A tyrosine on one of the target's strands lies amid the hydrophobic side chains of the binding site, where it meets the first helix of a 66-residue, three-helix minibinder. The target is a surface-adhesin protein E-like domain-containing protein from Melioribacter.

Target sequence: MLILVYIIQIILPLFQSDSENWVPVENYREGKLYVDASSLKKFDDDYYVWVLEEHDPPVKIESIDKKIYKTKTYFVINKPSKRYSIIQIIFYDINNNVLKSYSYNISEQVKYTSPILEGSKIESVMIQCIMLTDVRKPTNN

Starting binder: MPRPLTESEAIYAHALILELYNEGKVSAEGVNKFYDLLASRSKPDSDYEADLDLAARLVKEFVESQ

A model of the two together, with the target as the first chain:
Amino acid sequence: MLILVYIIQIILPLFQSDSENWVPVENYREGKLYVDASSLKKFDDDYYVWVLEEHDPPVKIESIDKKIYKTKTYFVINKPSKRYSIIQIIFYDINNNVLKSYSYNISEQVKYTSPILEGSKIESVMIQCIMLTDVRKPTNN
Amino acid sequence: MPRPLTESEAIYAHALILELYNEGKVSAEGVNKFYDLLASRSKPDSDYEADLDLAARLVKEFVESQ
Repeated sequence: MLILVYIIQIILPLFQSDSENWVPVENYREGKLYVDASSLKKFDDDYYVWVLEEHDPPVKIESIDKKIYKTKTYFVINKPSKRYSIIQIIFYDINNNVLKSYSYNISEQVKYTSPILEGSKIESVMIQCIMLTDVRKPTNN
Repeated sequence: MPRPLTESEAIYAHALILELYNEGKVSAEGVNKFYDLLASRSKPDSDYEADLDLAARLVKEFVESQ
């Protein structure tokens, strides 16, 4: 059981890394925020997207006793309501080793509860998702 | 009242409250109340170095106040 889970967790990130396409979020801090155009999906009125943030300086958390150099977050974003939630968050060290990971089962009651604030990072992400899907799907190439 | 949260702190706090929700320790109504608190305490353009322990303490204090 544990060995199987360990193998799956190691193999799965490698496959995801090979398929990634990090596009800088425009008009946000000098290319430190990216959306994965390859994983971006629109389903009904929702965008599902992996977002990468590179931290300079790196972020600290006392419980880990290591610095966080990158964060990948899987968001669900609803444009009509301007609300979002988080499905997964992963912290990485300088060598791209996973420091900590959180995954959530998002119900309809909490899926759209967090507001997208004006000027926020998430607003910039939403705009980028719209640009990547609305402008012309062939341009995602 | 401490300084406003950075966006990184707010995203982490958001993730932590969702973990408690999935564990059955916070109701959906509790999550919604927490998101309103988080929105009022956050500043997107803060110059502070992110302190994710501050976000964890905010979540803990909120849950204990319920």

That tyrosine is target Tyr104. All structures and binding effects described here are predicted by computation, and none is measured in the laboratory. Each design makes one or more swaps in the template, the best binder so far.

## Design 1: position 35

Tyr35→Ala removes a helix 2 ring that rests on target Thr113 and Ser114. Predicted affinity rises sharply, and this design becomes the template. Ala35 still meets Thr113, and binder His14 gains hydrogen bonds to both target residues, although binder Asn32 loses its bond to Thr113. The bulky ring probably kept His14 from settling against this polar patch.

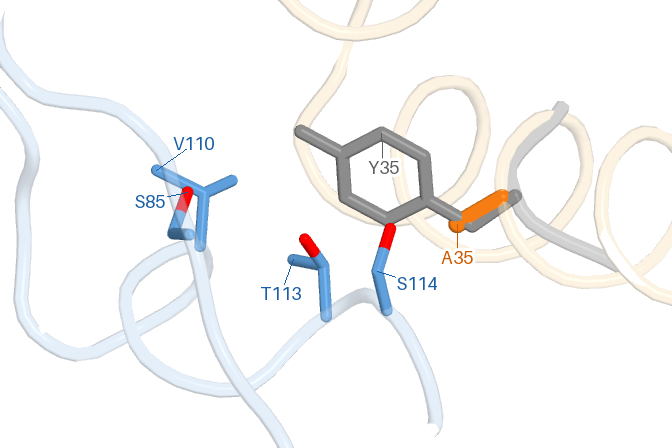
Tyr35→Ala, with the old side chain in gray, the new one in orange, and target Ser85, Val110, Thr113 and Ser114 in blue. The close-ups each come from a single predicted structure, whose polar contacts are dashed; the description keeps to bonds found in a majority of the models.

## Design 2: position 12

In helix 1, Tyr12→Phe alters a residue that contacts target Ile61, Phe91 and Tyr102 and hydrogen-bonds to the last. The swap is predicted to be beneficial and is kept. Phe12 retains those neighbors without the bond, suggesting that this hydrophobic patch suits a plain aromatic ring.

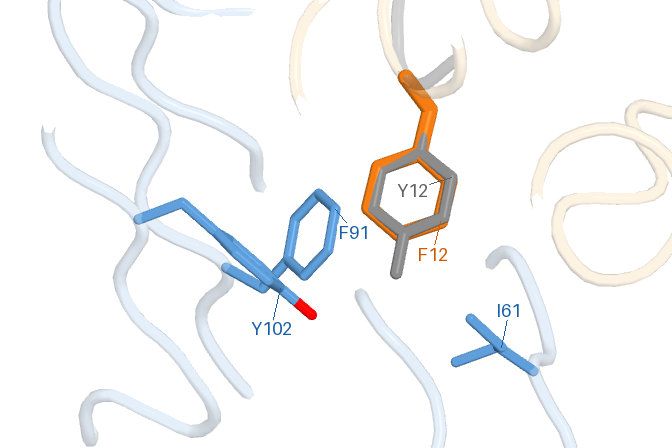
Tyr12→Phe beside target Ile61, Phe91 and Tyr102.

## Design 3: positions 11, 22 and 52

Ile11→Asp, Asn22→Leu and Leu52→Glu come together. In the template, Ile11 touches target Ile86, Asn22 meets target Tyr104 and bonds to the Asn105 backbone, and Leu52 in helix 3 covers target Val59 and Ile61. The combination is predicted to be strongly deleterious. No reliable bound arrangement emerges, plausibly because two carboxylates now face hydrophobic surface, though no single swap can be blamed.

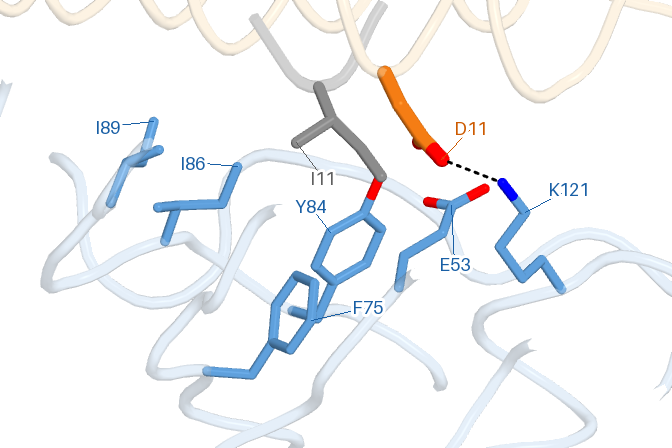
Ile11→Asp among target residues including Phe75, Ile86 and Lys121.

## Design 4: position 16

Leu16→Ala shortens a helix 1 side chain that only grazes target Tyr102 and Tyr104. Predicted affinity falls steeply. Ala16 has no lasting target contact, but so small a loss does not explain the drop.

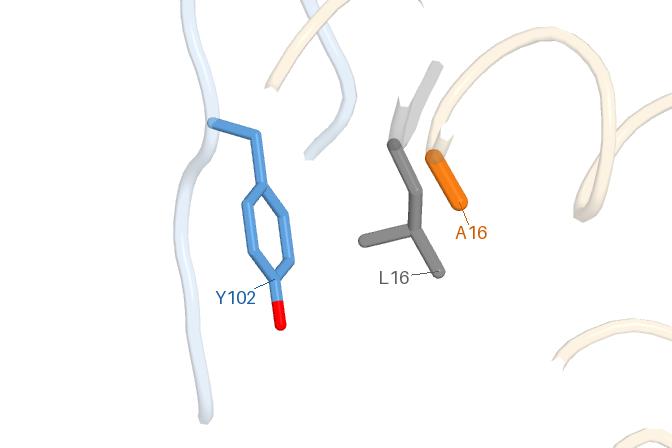
Leu16→Ala near target Tyr102.

## Design 5: positions 35 and 49

Ala35→Gly removes the methyl group against target Thr113, while Glu49→Leu changes a loop residue that brushes target Pro57. The pair is predicted to be harmful. Leu49 settles on Pro57 and binder Asp36 gains a salt bridge to target Arg83, but Gly35 only skims the surface and binder His14 loses its bond to Thr113. Glycine may loosen helix 2, although its effect is not isolated.

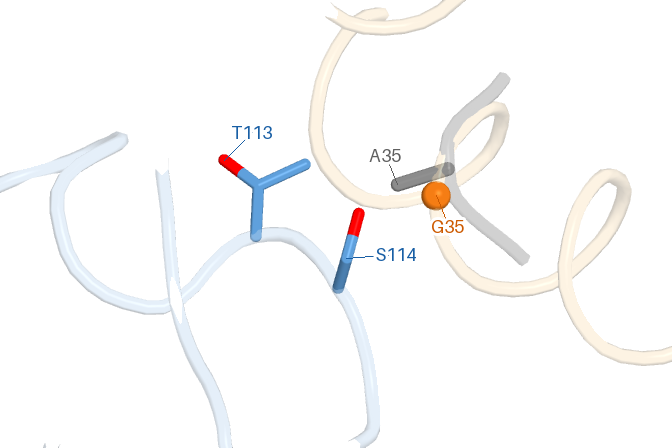
Ala35→Gly opposite target Thr113 and Ser114.

## Design 6: positions 7 and 16

Glu7→Arg and Leu16→Arg both lie in helix 1. Glu7 sits against target Ser120 and bonds to the backbone of target Lys121 and Ile122, while Leu16 lightly touches target Tyr102 and Tyr104. Predicted affinity falls far below the template's. The model finds no convincing complex. One possible cause is that arginine cannot accept backbone hydrogen bonds as a carboxylate does.

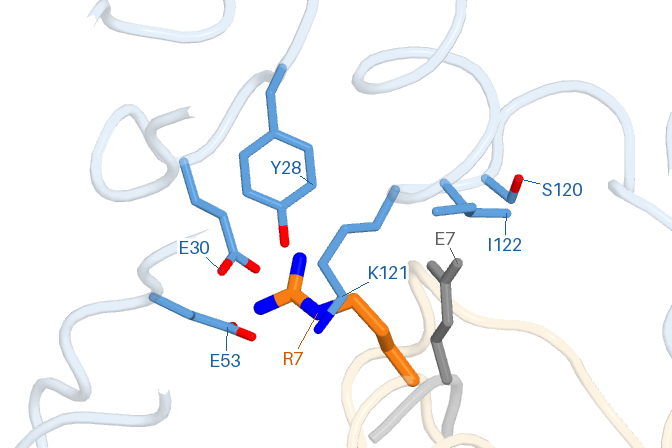
Glu7→Arg laid onto the template's pose, near target Ser120, Lys121 and Ile122.

## Design 7: positions 11 and 18

Ile11→Asp returns with Leu18→Met. Both original residues touch target Ile86, and Leu18 also reaches target Tyr104, Ile106 and Val110. These swaps are predicted to be deleterious. Asp11 forms a salt bridge with target Lys121, but binder Ser8 loses its bond to that lysine, and Met18 lets go of Ile86 and Ile106. The new charge pair apparently cannot offset the poorer hydrophobic fit.

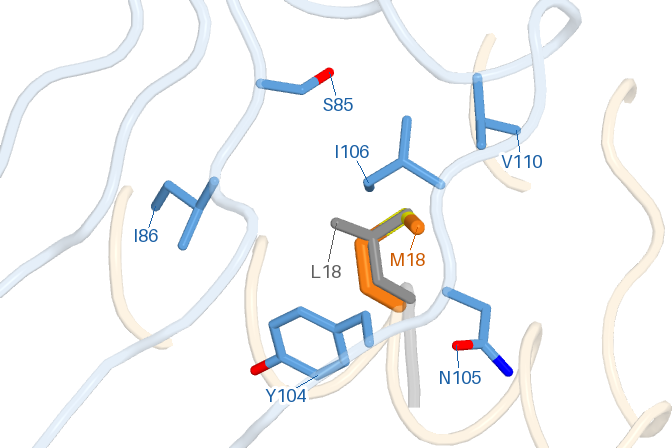
Leu18→Met with target Ile86, Tyr104, Ile106 and Val110.

## Design 8: position 44

Pro44→Arg replaces a loop residue lying against target Leu117 and Ser120. Predicted affinity falls. Arg44 runs along target Glu118 to Ser120 and bonds to the Glu118 backbone, but it leaves Leu117, and binder Glu7 loses its bond to target Ile122. Proline's rigidity may help hold this loop in place.

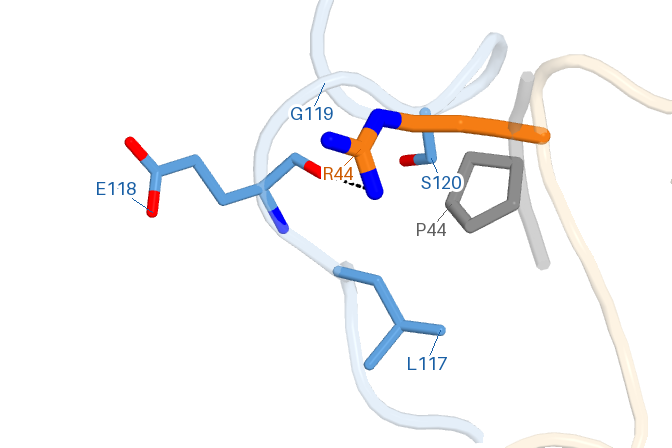
Pro44→Arg alongside target Leu117, Glu118, Gly119 and Ser120.

## Design 9: positions 7, 12 and 53

This design combines Glu7→Tyr, Phe12→Trp and Asp53→Ser. Glu7 and Asp53 bond to the target backbone, the first at Lys121 and Ile122 and the second at Glu62, while Phe12 nestles among target Ile61, Phe91 and Tyr102. The set is predicted to be very harmful. The binder cannot be placed with confidence. Losing both carboxylates, enlarging the ring, or both could be responsible.

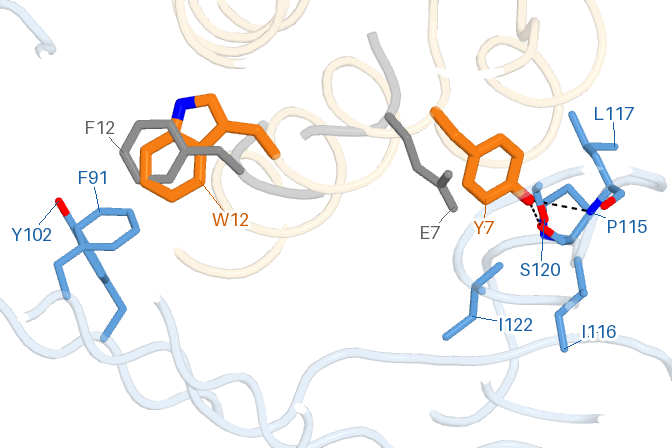
Glu7→Tyr and Phe12→Trp with target residues including Phe91, Tyr102, Ser120 and Ile122.

## Design 10: positions 19, 28 and 44

Glu19→Arg, Ala28→Glu and Pro44→Ala span helix 1, helix 2 and the loop. On the target, Glu19 contacts Tyr104, Ala28 contacts Gln109, and Pro44 contacts Leu117 and Ser120. A large fall in predicted affinity follows. With no dependable complex to inspect, the cause remains unresolved.

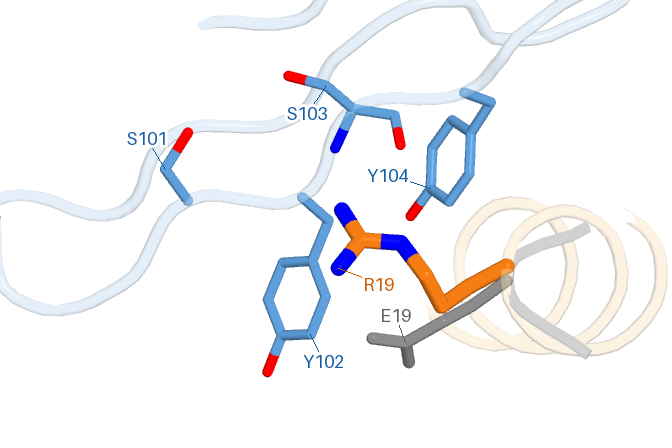
Glu19→Arg laid onto the template's pose, beside target Ser101 through Tyr104.

## Design 11: position 18

Leu18→Phe puts a ring where leucine fits among target Ile86, Tyr104, Ile106 and Val110. The swap is predicted to be severely deleterious. Phe18 trades Ile86 for target Ser85 and keeps the rest. Since methionine also loses Ile86, the pocket seems to select for leucine's shape as well as its hydrophobicity.

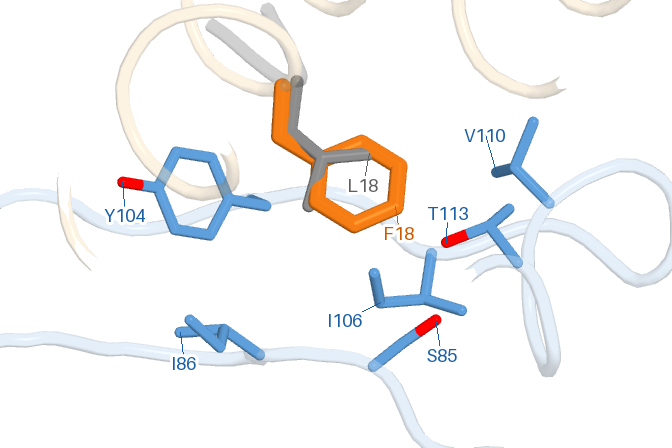
Leu18→Phe amid target Ser85, Ile86, Tyr104, Ile106 and Val110.

## Design 12: position 53

Asp53→Glu lengthens a helix 3 residue that touches target Ile61 and Glu62 and bonds to the latter's backbone. Predicted affinity drops sharply. Glu53 keeps the bond and remains near the like charge of Glu62, but loses Ile61, while binder Glu7 loses its bond to target Ile122. The extra methylene may force a looser fit.

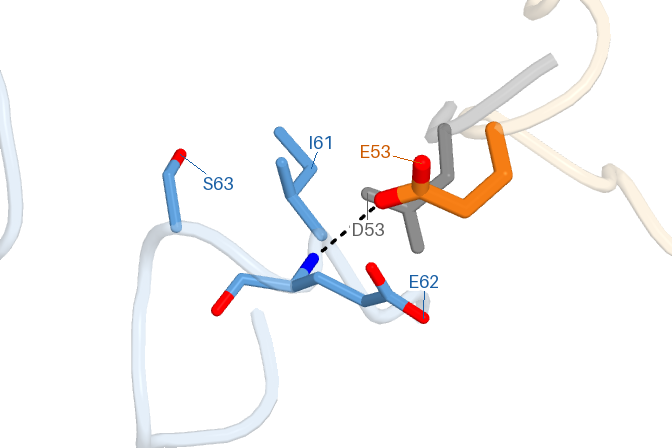
Asp53→Glu next to target Ile61, Glu62 and Ser63.

## Design 13: positions 11 and 49

Ile11→Gln changes the contact with target Ile86, and Glu49→Gly removes a side chain at the fringe of target Pro57. Together they are predicted to be highly harmful. Gln11 shifts to target Phe75, and Gly49 makes no stable contact. As in the Asp11 designs, polarity at a hydrophobic position may be costly, though a more flexible loop could contribute.

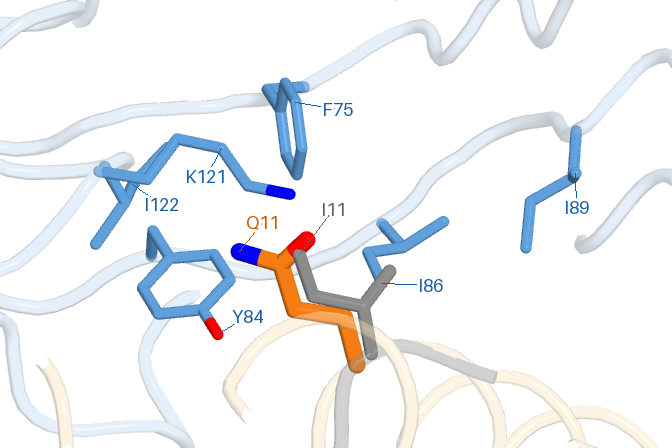
Ile11→Gln near target Phe75, Ile86, Ile89 and Ile122.

## Design 14: positions 20 and 56

Leu20→Glu in helix 1 and Ala56→Val in helix 3 alter residues with no persistent target contact. Predicted affinity rises, and both swaps enter the template. Val56 just reaches target Ile61, Glu20 stays off the interface, and binder His14 gains contact with target Tyr84. These small changes leave the gain largely unexplained, and neither swap is tested alone.

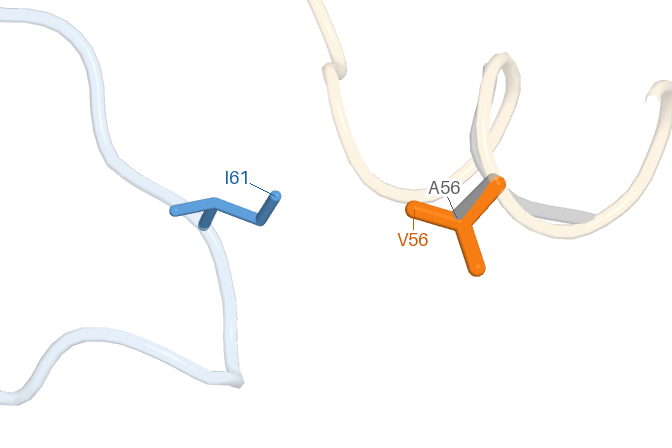
Ala56→Val near target Ile61.

## Design 15: position 47

Asp47→Gln neutralizes a loop residue that forms a salt bridge with target Arg29. The swap is predicted to be neutral and is not kept. The bridge disappears, as do bonds from binder Asn22 and Asn32 to the target backbone. These polar links may add little, perhaps because water competes for them.

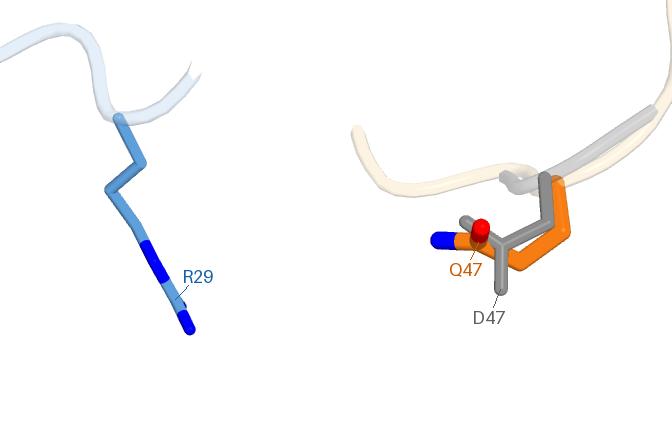
Asp47→Gln with target Arg29.

## Design 16: position 53

Asp53→Glu is now made in the updated template, where aspartate still meets target Ile61 and bonds to the Glu62 backbone. It is again predicted to be strongly deleterious. Glu53 keeps the bond and loses Ile61, and this time binder Leu18 slips from target Ile106. The repeat supports a need for the shorter side chain.

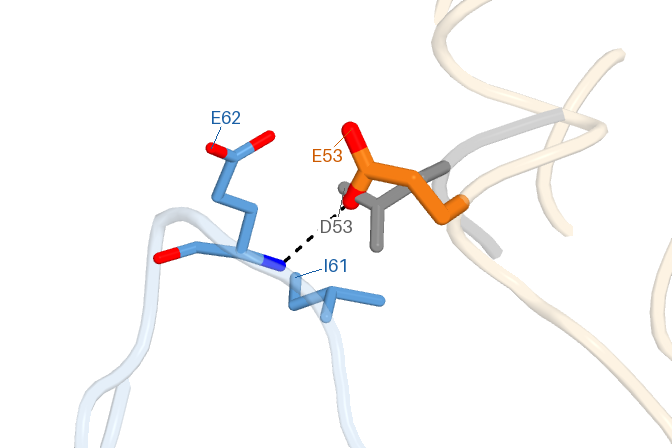
Asp53→Glu beside target Ile61 and Glu62.

## Design 17: positions 15, 41 and 42

Ala15→Gly, Arg41→Lys and Ser42→Val are made together. Ala15 in helix 1 contacts target Ile86, Ile89 and Tyr104, bonding to the tyrosine through its own backbone. Arg41 in helix 2 has no regular target partner, and Ser42 in the loop brushes target Leu117. The combination is predicted to be helpful and becomes the template. Gly15 retains only faint contacts, while Val42 rests on Leu117, and binder Ala50 and Leu52 gain target Val59 and Phe91, respectively. The added hydrophobic contact may outweigh the losses, but the credit cannot be divided.

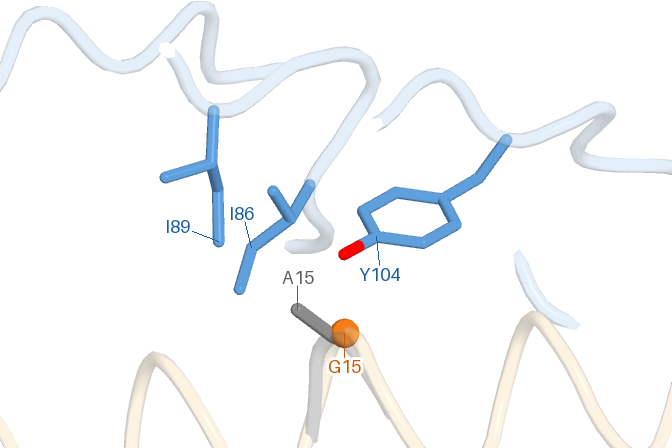
Ala15→Gly facing target Ile86, Ile89 and Tyr104.

## Design 18: position 8

Ser8→Leu replaces a helix 1 residue that hydrogen-bonds to target Lys121. Predicted affinity is essentially unchanged, so the template stands. Leu8 touches target His55 and Val59 instead, possibly an even exchange of polar for hydrophobic contact.

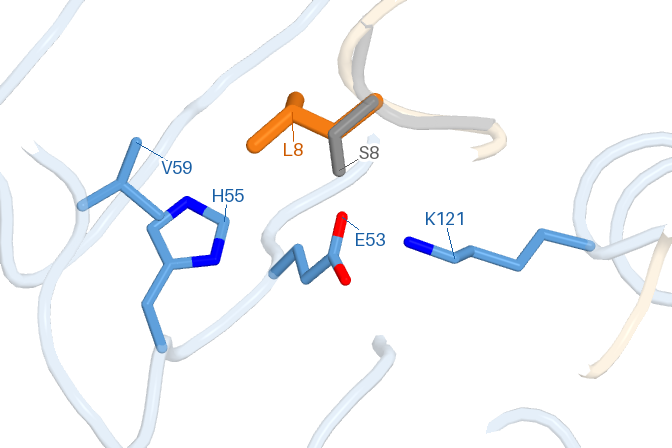
Ser8→Leu among target Glu53, His55, Val59 and Lys121.

## What the predictions favor

Design 17 is the best overall, with predicted affinity far above that of the starting binder. It carries Tyr12→Phe, Ala15→Gly, Leu20→Glu, Tyr35→Ala, Arg41→Lys, Ser42→Val and Ala56→Val.

Final binder: MPRPLTESEAIFAHGLILEEYNEGKVSAEGVNKFADLLASKVKPDSDYEADLDLAVRLVKEFVESQ

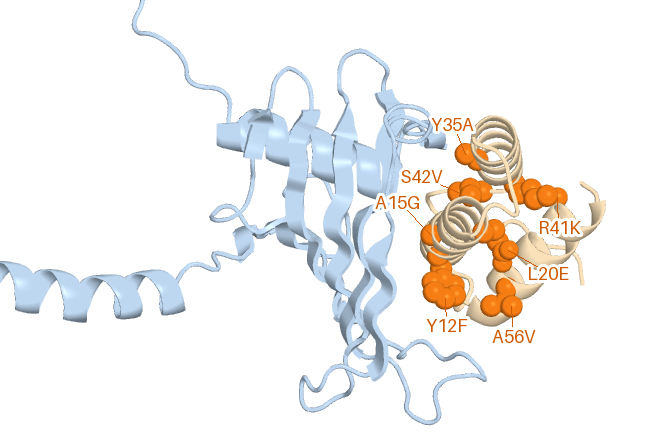
The final complex, with the target in pale blue, the binder in pale orange, and side chains that differ from the start as orange spheres.

The predictions favor a closely fitted hydrophobic face. Binder position 18 prefers leucine between target Ile86 and Tyr104, and position 12 prefers phenylalanine against target Phe91 and Tyr102. Proline at 44 and leucine at 16 are worth keeping, the latter despite its slight contact. Aliphatic residues at 11, 42 and 52 also appear suitable, though that evidence comes from combined swaps.

Around this face, the models favor well-placed hydrogen bonds. Alanine at binder position 35 appears to let binder His14 reach target Thr113 and Ser114, while binder Glu7 and Asp53 offer carboxylates to the target backbone. The polar contacts of binder Ser8 and Asp47 seem replaceable.

The predictions argue against a bulky ring at binder position 18 or 35, a longer acid at 53 and, less certainly, polar side chains at 11 or 52. They also give little reason to trade a snug hydrophobic contact for a new salt bridge or hydrogen bond.